Engineer: The target is a DUF4242 domain-containing protein from Chloroflexota.

Target sequence: MPRFIAVHTLPYTEAQFMEMLKQPMPKPPRGVAWKQTYCSFADHKFFCEWESPDKEAIEQTFKAMNMPFEAIHPVRLFDVAKKKLEK

Starting binder sequence: SRMSEEERREARRAIAEEERELERLKREGGSADEIIESLKDREEQLRNAGLGGFVREFREDLMKLKDELSRDAILGQAEMLVRILKHKVSQ

Here is the predicted structure of the unmutated complex.
Amino acid sequence: MPRFIAVHTLPYTEAQFMEMLKQPMPKPPRGVAWKQTYCSFADHKFFCEWESPDKEAIEQTFKAMNMPFEAIHPVRLFDVAKKKLEK
Amino acid sequence: SRMSEEERREARRAIAEEERELERLKREGGSADEIIESLKDREEQLRNAGLGGFVREFREDLMKLKDELSRDAILGQAEMLVRILKHKVSQ
């Protein structure tokens, strides 16, 4: 499954981020899954890992959530401990 | 939080007022500054419900980001705040 990093600039403190997560959210399309996020609350930057068949499916999910984003990058993960690029 | 019924009613009115104001600004093409400023009265109106600081913090962060976010993104974030507030007062 292709992996992507979405980059967001968002105003949330930690408390606000947790409250936003409690809101009802549209179900993502089949094959689209949010995996984890690196949160930089001090810099107002959020780096979200997604699995998805393509970038457009992630964009549609953001539109449905009214979520602004700066970029969505296809990526592969280099595992330093294993010295491998994950598929 | 344990809001009294009167505090809850007051909070609901403030939130509904903001929702109406955001809809007006959306329709009329209000600027990012106008959208962010619409939250200022809600800080005071929500003080008795214990939510004034929450709103002020959000508004201040939006102000810091106003040149990095589009007008539509700022509107969307203000609308997200309204959804969060509705949820908090329904608890």

Analyst: All structures and binding outcomes here are computed predictions, with no measurements behind them.

Engineer: The first step makes two replacements in the binder, D61→G and I84→K. True or false: the variant is predicted to bind less tightly than the starting design.

Analyst: True, far less tightly. D61 in helix 3 rests against the target's P11 and H44, and I84 in helix 4 against its E19, M20 and Q23. The variant has no reliable placement. Glycine may loosen the helix, and lysine puts a charge beside the target's methionine, but either could be responsible. The start remains the running best.

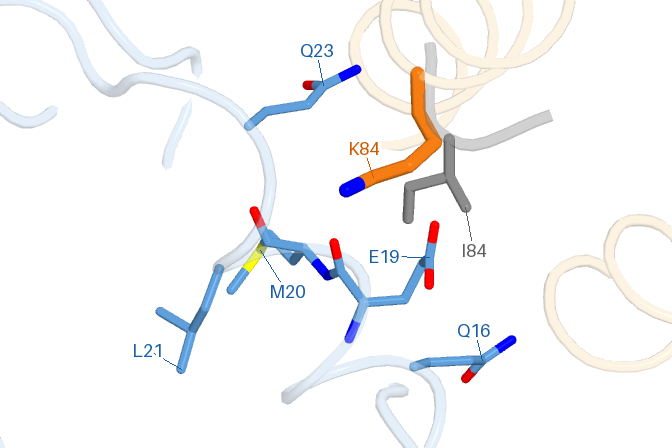
I84→K near the target's E19, M20 and Q23, with the old side chain gray, the new one orange and target residues blue. Each close-up shows one of several predicted models, with close polar atoms joined by dashes; the text follows the consensus of the predictions, so the two can differ.

Engineer: Sort L65→P, L69→A, H87→N and K88→E, taken together, into a predicted bin: stronger binder, weaker binder or no change.

Analyst: Much weaker binder. L65 in helix 3 covers the target's T9, L10, P11 and H44, and the loop residue L69 also meets that T9. In helix 4, H87 leans on the target's K22 and K88 forms a salt bridge with its E19. No dependable complex emerges afterward. Proline could break the helix, and glutamate would turn an attraction into a repulsion.

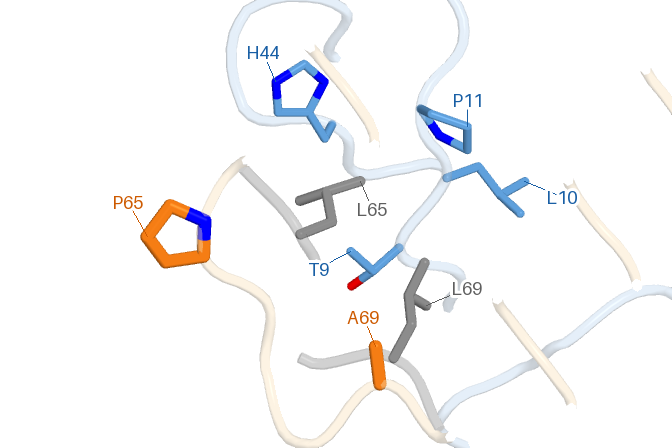
L65→P and L69→A, overlaid on the earlier complex, with the target's T9, L10, P11 and H44.

Engineer: Does R71→M with H87→N retain, exceed or fall short of the running best's predicted binding?

Analyst: It falls far short, with no trustworthy docking. R71 in helix 4 has no lasting contact with the target. The shorter asparagine might miss the target's K22, which H87 reaches, though an indirect effect of methionine is also possible.

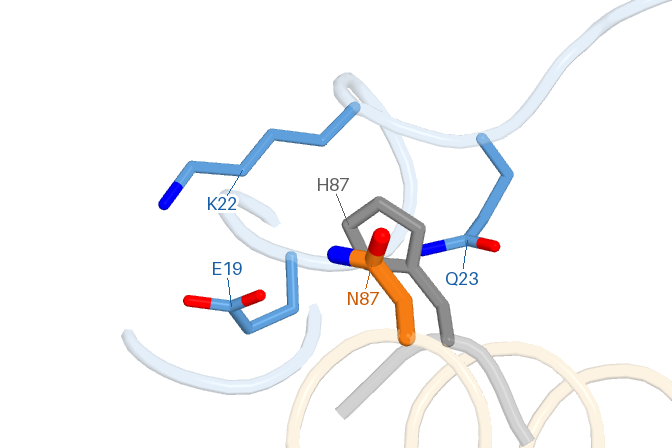
H87→N beside the target's E19, K22 and Q23.

Engineer: How does E57→D with Q77→R fare in the predictions?

Analyst: Far worse. E57 in helix 3 only grazes the target's T13 and Q16, while Q77 in helix 4 lies against its P11 and hydrogen-bonds to its Y12. The variant's position is uncertain. A long, charged arginine may not fit where neutral glutamine does.

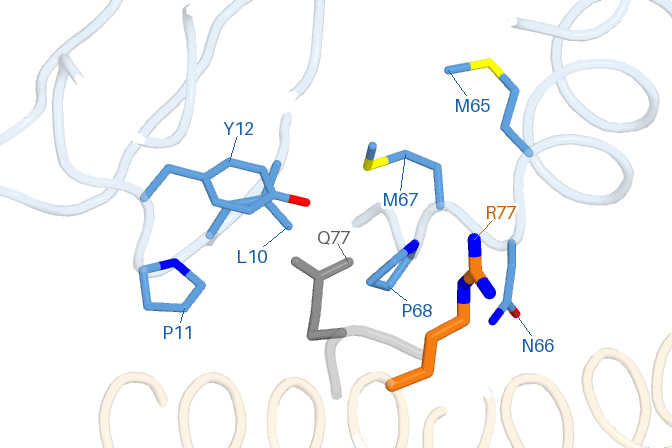
Q77→R among the target's P11, Y12, M67 and P68.

Engineer: True or false: F58→G with Q77→N is predicted to bind less tightly than the running best.

Analyst: True, by a wide margin, and no clear binding arrangement remains. F58 in helix 3 covers the target's P11, Y12 and Q16, and glycine removes that whole side chain. Asparagine keeps the amide of Q77 but may be too short to reach the target's Y12.

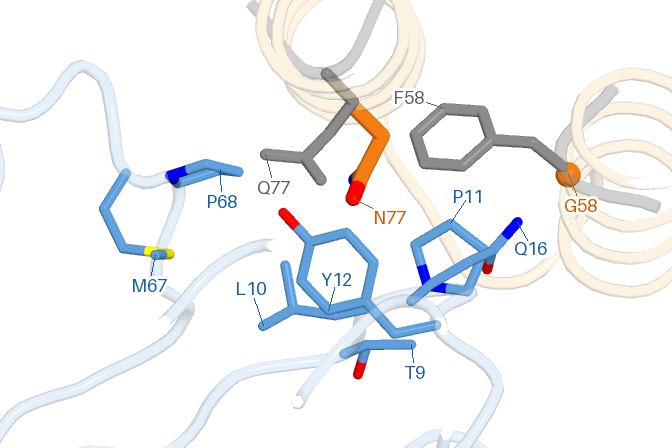
Q77→N and F58→G around the target's P11, Y12 and Q16.

Engineer: Which predicted bin takes E79→H with R83→L: stronger, weaker or no change?

Analyst: Essentially no change. Both sit in helix 4, at the rim of the interface. E79 brushes the target's N66, while histidine makes no regular contact. R83 brushes the target's Q23 and M65, and leucine keeps just the Q23 touch. Such light contacts seem to matter little, and neither replacement is kept.

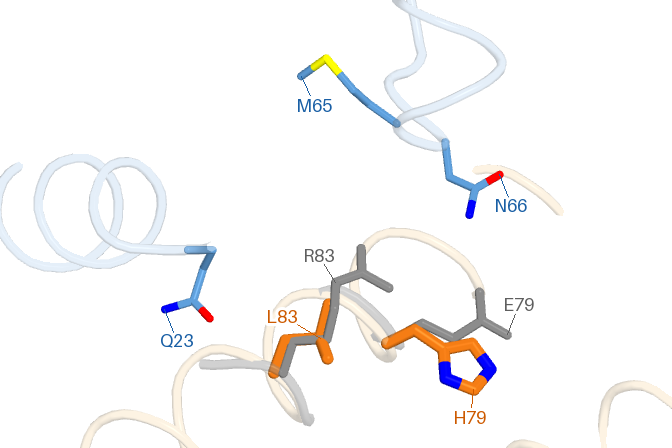
R83→L and E79→H near the target's Q23, M65 and N66.

Engineer: Is F54→Y with L65→F predicted to retain, exceed or fall short of the running best's binding?

Analyst: It falls far short. F54 in helix 3 lies on the target's Q16 and E19, and L65 fits against its T9 to P11 stretch and H44. The variant finds no convincing fit. Both side chains grow, so crowding is plausible, especially from a rigid ring replacing leucine.

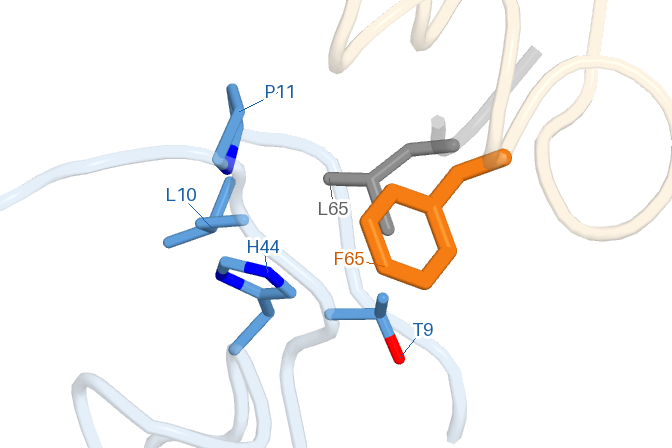
L65→F with the target's T9, L10, P11 and H44.

Engineer: How is F58→M with K88→L expected to fare?

Analyst: Better, and it becomes the running best. M58 keeps the target's P11 and Y12 but gives up its Q16. L88 trades the salt bridge for simple packing against the target's E19. Elsewhere, F54 gains the target's A15 and L65 loses its L10. Exposed salt bridges often contribute little, which may make the trade affordable, but the contacts don't reveal which replacement helps.

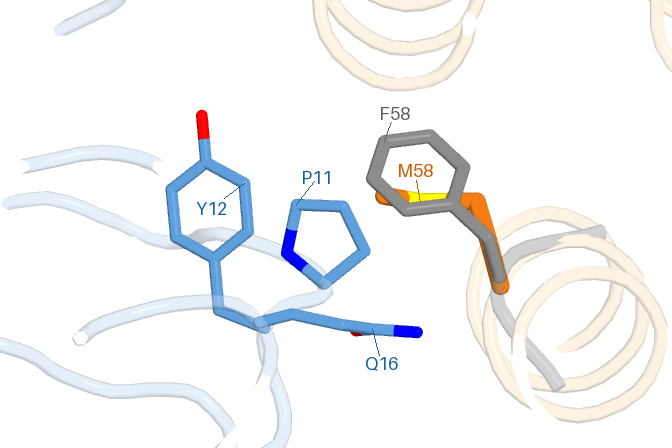
F58→M against the target's P11, Y12 and Q16.

Engineer: True or false: F54→Y with G76→A has weaker predicted binding than the running best.

Analyst: True, it is weaker. Like phenylalanine, Y54 contacts the target's A15, Q16 and E19, with a backbone hydrogen bond to that Q16. In helix 4, A76 settles against the target's N66, which glycine only skims. These contacts don't explain the decline.

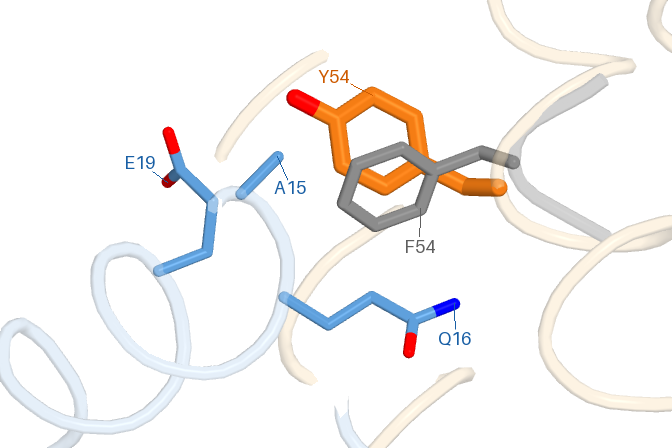
F54→Y beside the target's A15, Q16 and E19.

Engineer: Sort Q45→R with L62→V by predicted binding: stronger, weaker or no change.

Analyst: Much weaker, with no reliable placement. Q45 in helix 2 makes no consistent target contact, whereas L62 in helix 3 presses on the target's P11. Valine is shorter and less suited to helices, making it the likelier cause, though it isn't tested alone.

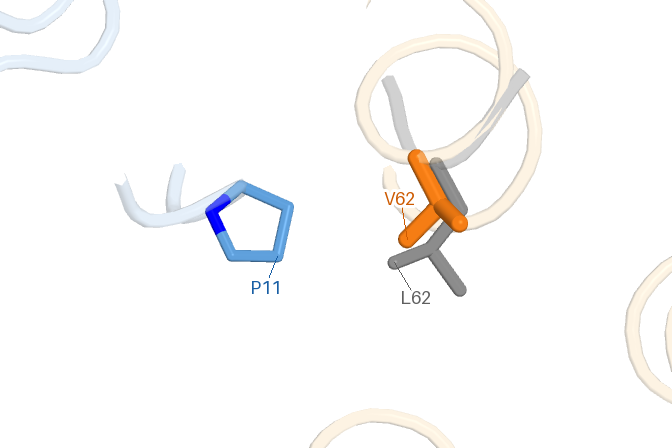
L62→V, overlaid on the earlier complex, with the target's P11.

Engineer: Next come K64→Q, L65→W, Q77→M and L88→D. Does predicted binding match, exceed or fall short of the running best's?

Analyst: It falls far short, and the complex is ill-defined. K64 in helix 3 only grazes the target's H44, but the others risk more. Tryptophan may overfill the space by the target's T9, P11 and H44. Methionine cannot reproduce glutamine's hydrogen bonding to the target's Y12, and aspartate would face its like-charged E19.

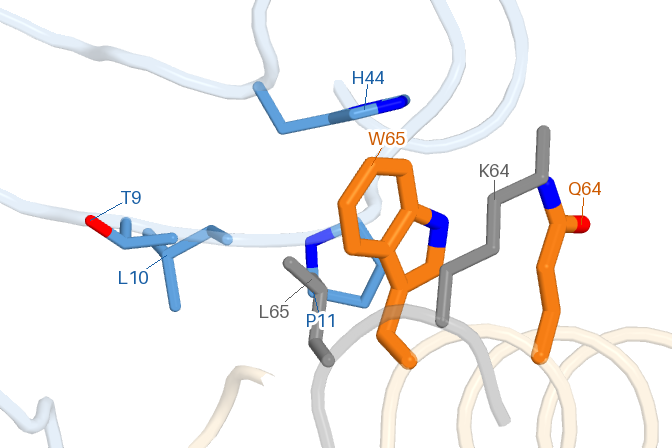
L65→W and K64→Q near the target's T9, L10, P11 and H44.

Engineer: Briefly, what is the forecast for F54→I, E57→D, L69→I and A73→P together?

Analyst: Far worse. In the running best, F54 covers the target's A15, Q16 and E19, E57 meets its T13, L69 its T9, and A73 its P68. The variant cannot be positioned with confidence. Losing the aromatic ring could hurt, as could the altered reach at 57 and 69 or a proline in helix 4.

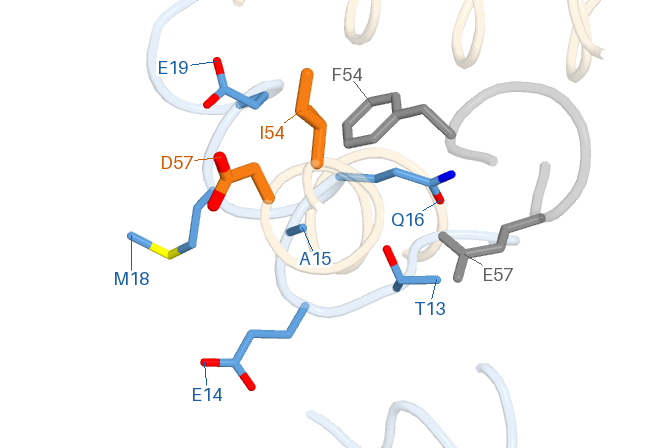
F54→I and E57→D, overlaid on the earlier complex, with the target's T13, A15, Q16 and E19.

Engineer: True or false: D61→N with E68→R is predicted to bind less tightly than the running best.

Analyst: False; it is predicted to bind far more tightly and becomes the running best. N61 keeps aspartate's contacts with the target's P11 and H44 and adds a hydrogen bond to that proline's backbone. Asparagine can donate to a carbonyl, which charged aspartate cannot. At 68 in helix 3, glutamate only brushes the target's T9, while arginine hydrogen-bonds to it, despite the target's positive K45 nearby. The new bonds probably explain the gain, but their shares are unknown.

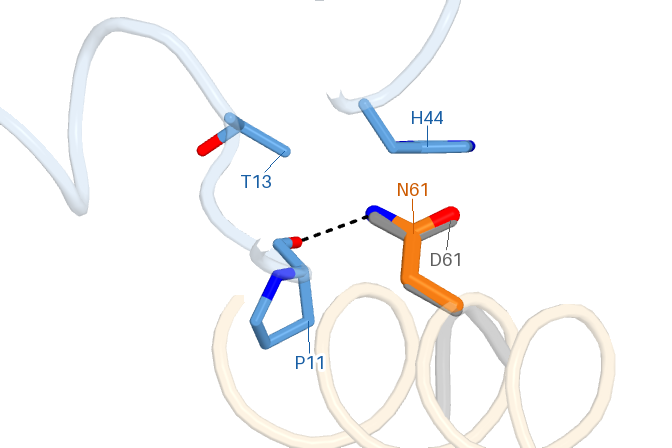
D61→N with the target's P11, T13 and H44.

Engineer: Where do the predictions put L69→A with M80→S: stronger, weaker or no change?

Analyst: Much weaker. L69 rests on the target's T9, and M80 in helix 4 here spans its Y12, M20 and Q23. With both shortened, no dependable docking remains, plausibly because too much nonpolar surface is gone.

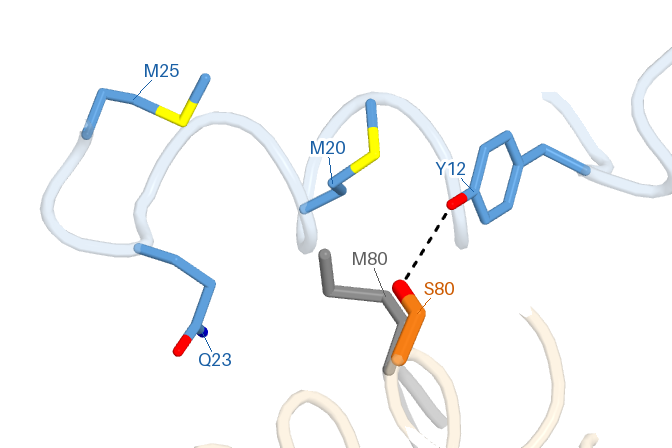
M80→S near the target's Y12, M20 and Q23.

Engineer: Does L62→K with L88→I retain, exceed or fall short of the running best's modelled binding?

Analyst: It falls far short. K62 loses leucine's hold on the target's P11. I88 contacts the target's P11 and Y12 instead of its E19, and I84 loses its contact with the target's Q23. That suggests the whole binder shifts, perhaps because charged lysine is a poor partner for the proline ring.

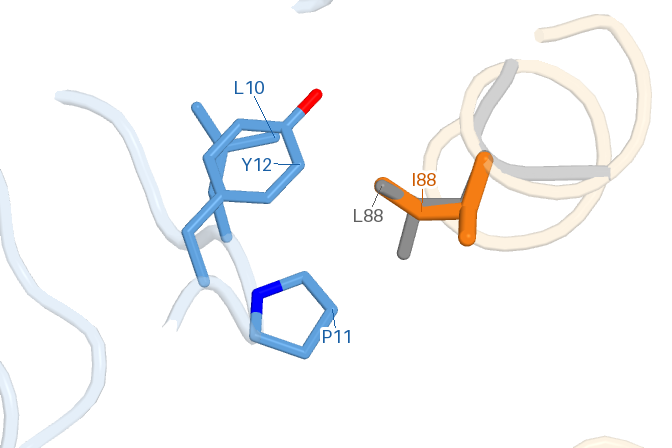
L88→I, with the old binder overlaid on the new arrangement, beside the target's L10, P11 and Y12.

Engineer: How does the combination of R12→E, M58→F, E79→Q and H87→R fare in the predictions?

Analyst: Better, and all four enter the running best. Histidine only skims the target's E19, K22 and Q23, whereas R87 forms a salt bridge with that E19 and lies against K22, despite their like charges. F58 recovers the target's Q16, and L65 regains its L10. Q79 lightly touches the target's N66, and binder position 12 in helix 1 has no steady contact either way. R87 and F58 are the likeliest contributors, though neither is isolated.

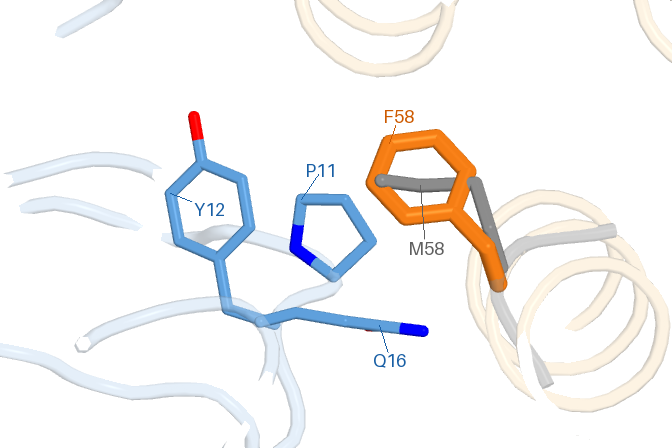
M58→F against the target's P11, Y12 and Q16.

Engineer: True or false: L69→S with R87→W is expected to bind less tightly than the running best.

Analyst: True, far less tightly. S69 loses leucine's contact with the target's T9. W87 still lies against the target's K22, but its link to the target's E19 drops from a salt bridge to a hydrogen bond. Q77 gains the target's P68, which apparently doesn't compensate.

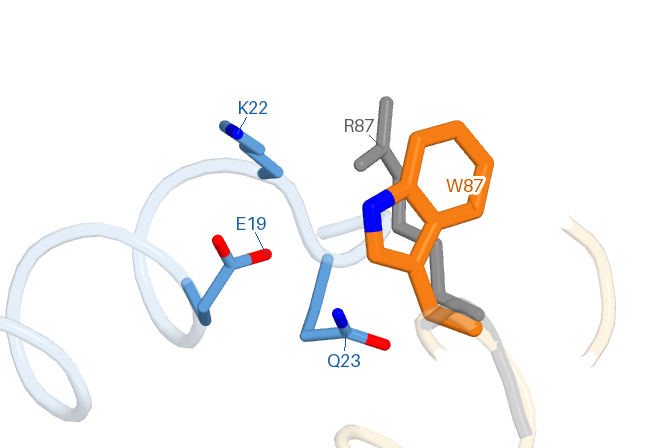
R87→W beside the target's E19, K22 and Q23.

Engineer: Which design is best overall?

Analyst: The one carrying R12→E, D61→N, E68→R, E79→Q, H87→R and K88→L. Its interface is confidently modelled, and its predicted binding is far better than the start's.

Final binder sequence: SRMSEEERREAERAIAEEERELERLKREGGSADEIIESLKDREEQLRNAGLGGFVREFRENLMKLKDRLSRDAILGQAQMLVRILKRLVSQ

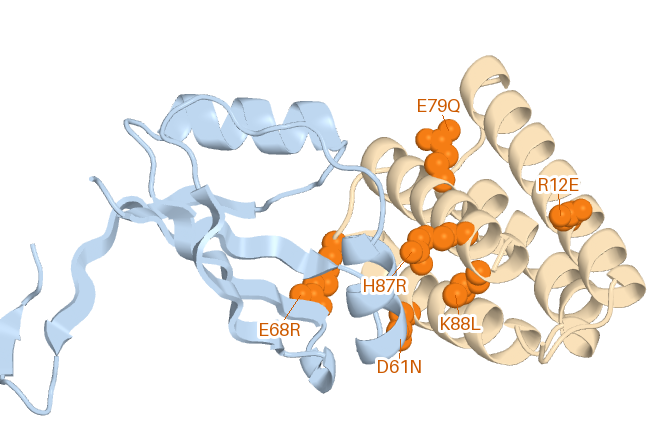
The final complex, with the target pale blue, the binder pale orange and side chains that differ from the start as orange spheres.

Engineer: What does this target want from a binder?

Analyst: The predictions favor close nonpolar packing around the target's T9 to Y12 stretch, from leucines at binder positions 62, 65 and 69 and phenylalanine or methionine at 58. They also favor well-placed hydrogen bonds there: N61 to the target's P11 backbone, R68 to its T9 and Q77 to its Y12. Along the target's helix from A15 to K22, the preferred set is nonpolar F54, M80, I84 and L88, with R87 pairing with the target's E19. Rim positions 79 and 83 appear tolerant.

The predictions count against shrinking or charging the packing residues, aromatic rings at 65, replacing Q77, acids at 88, and new glycines or prolines in the contact helices. Every step changes several residues at once, so each preference is an inference from combinations.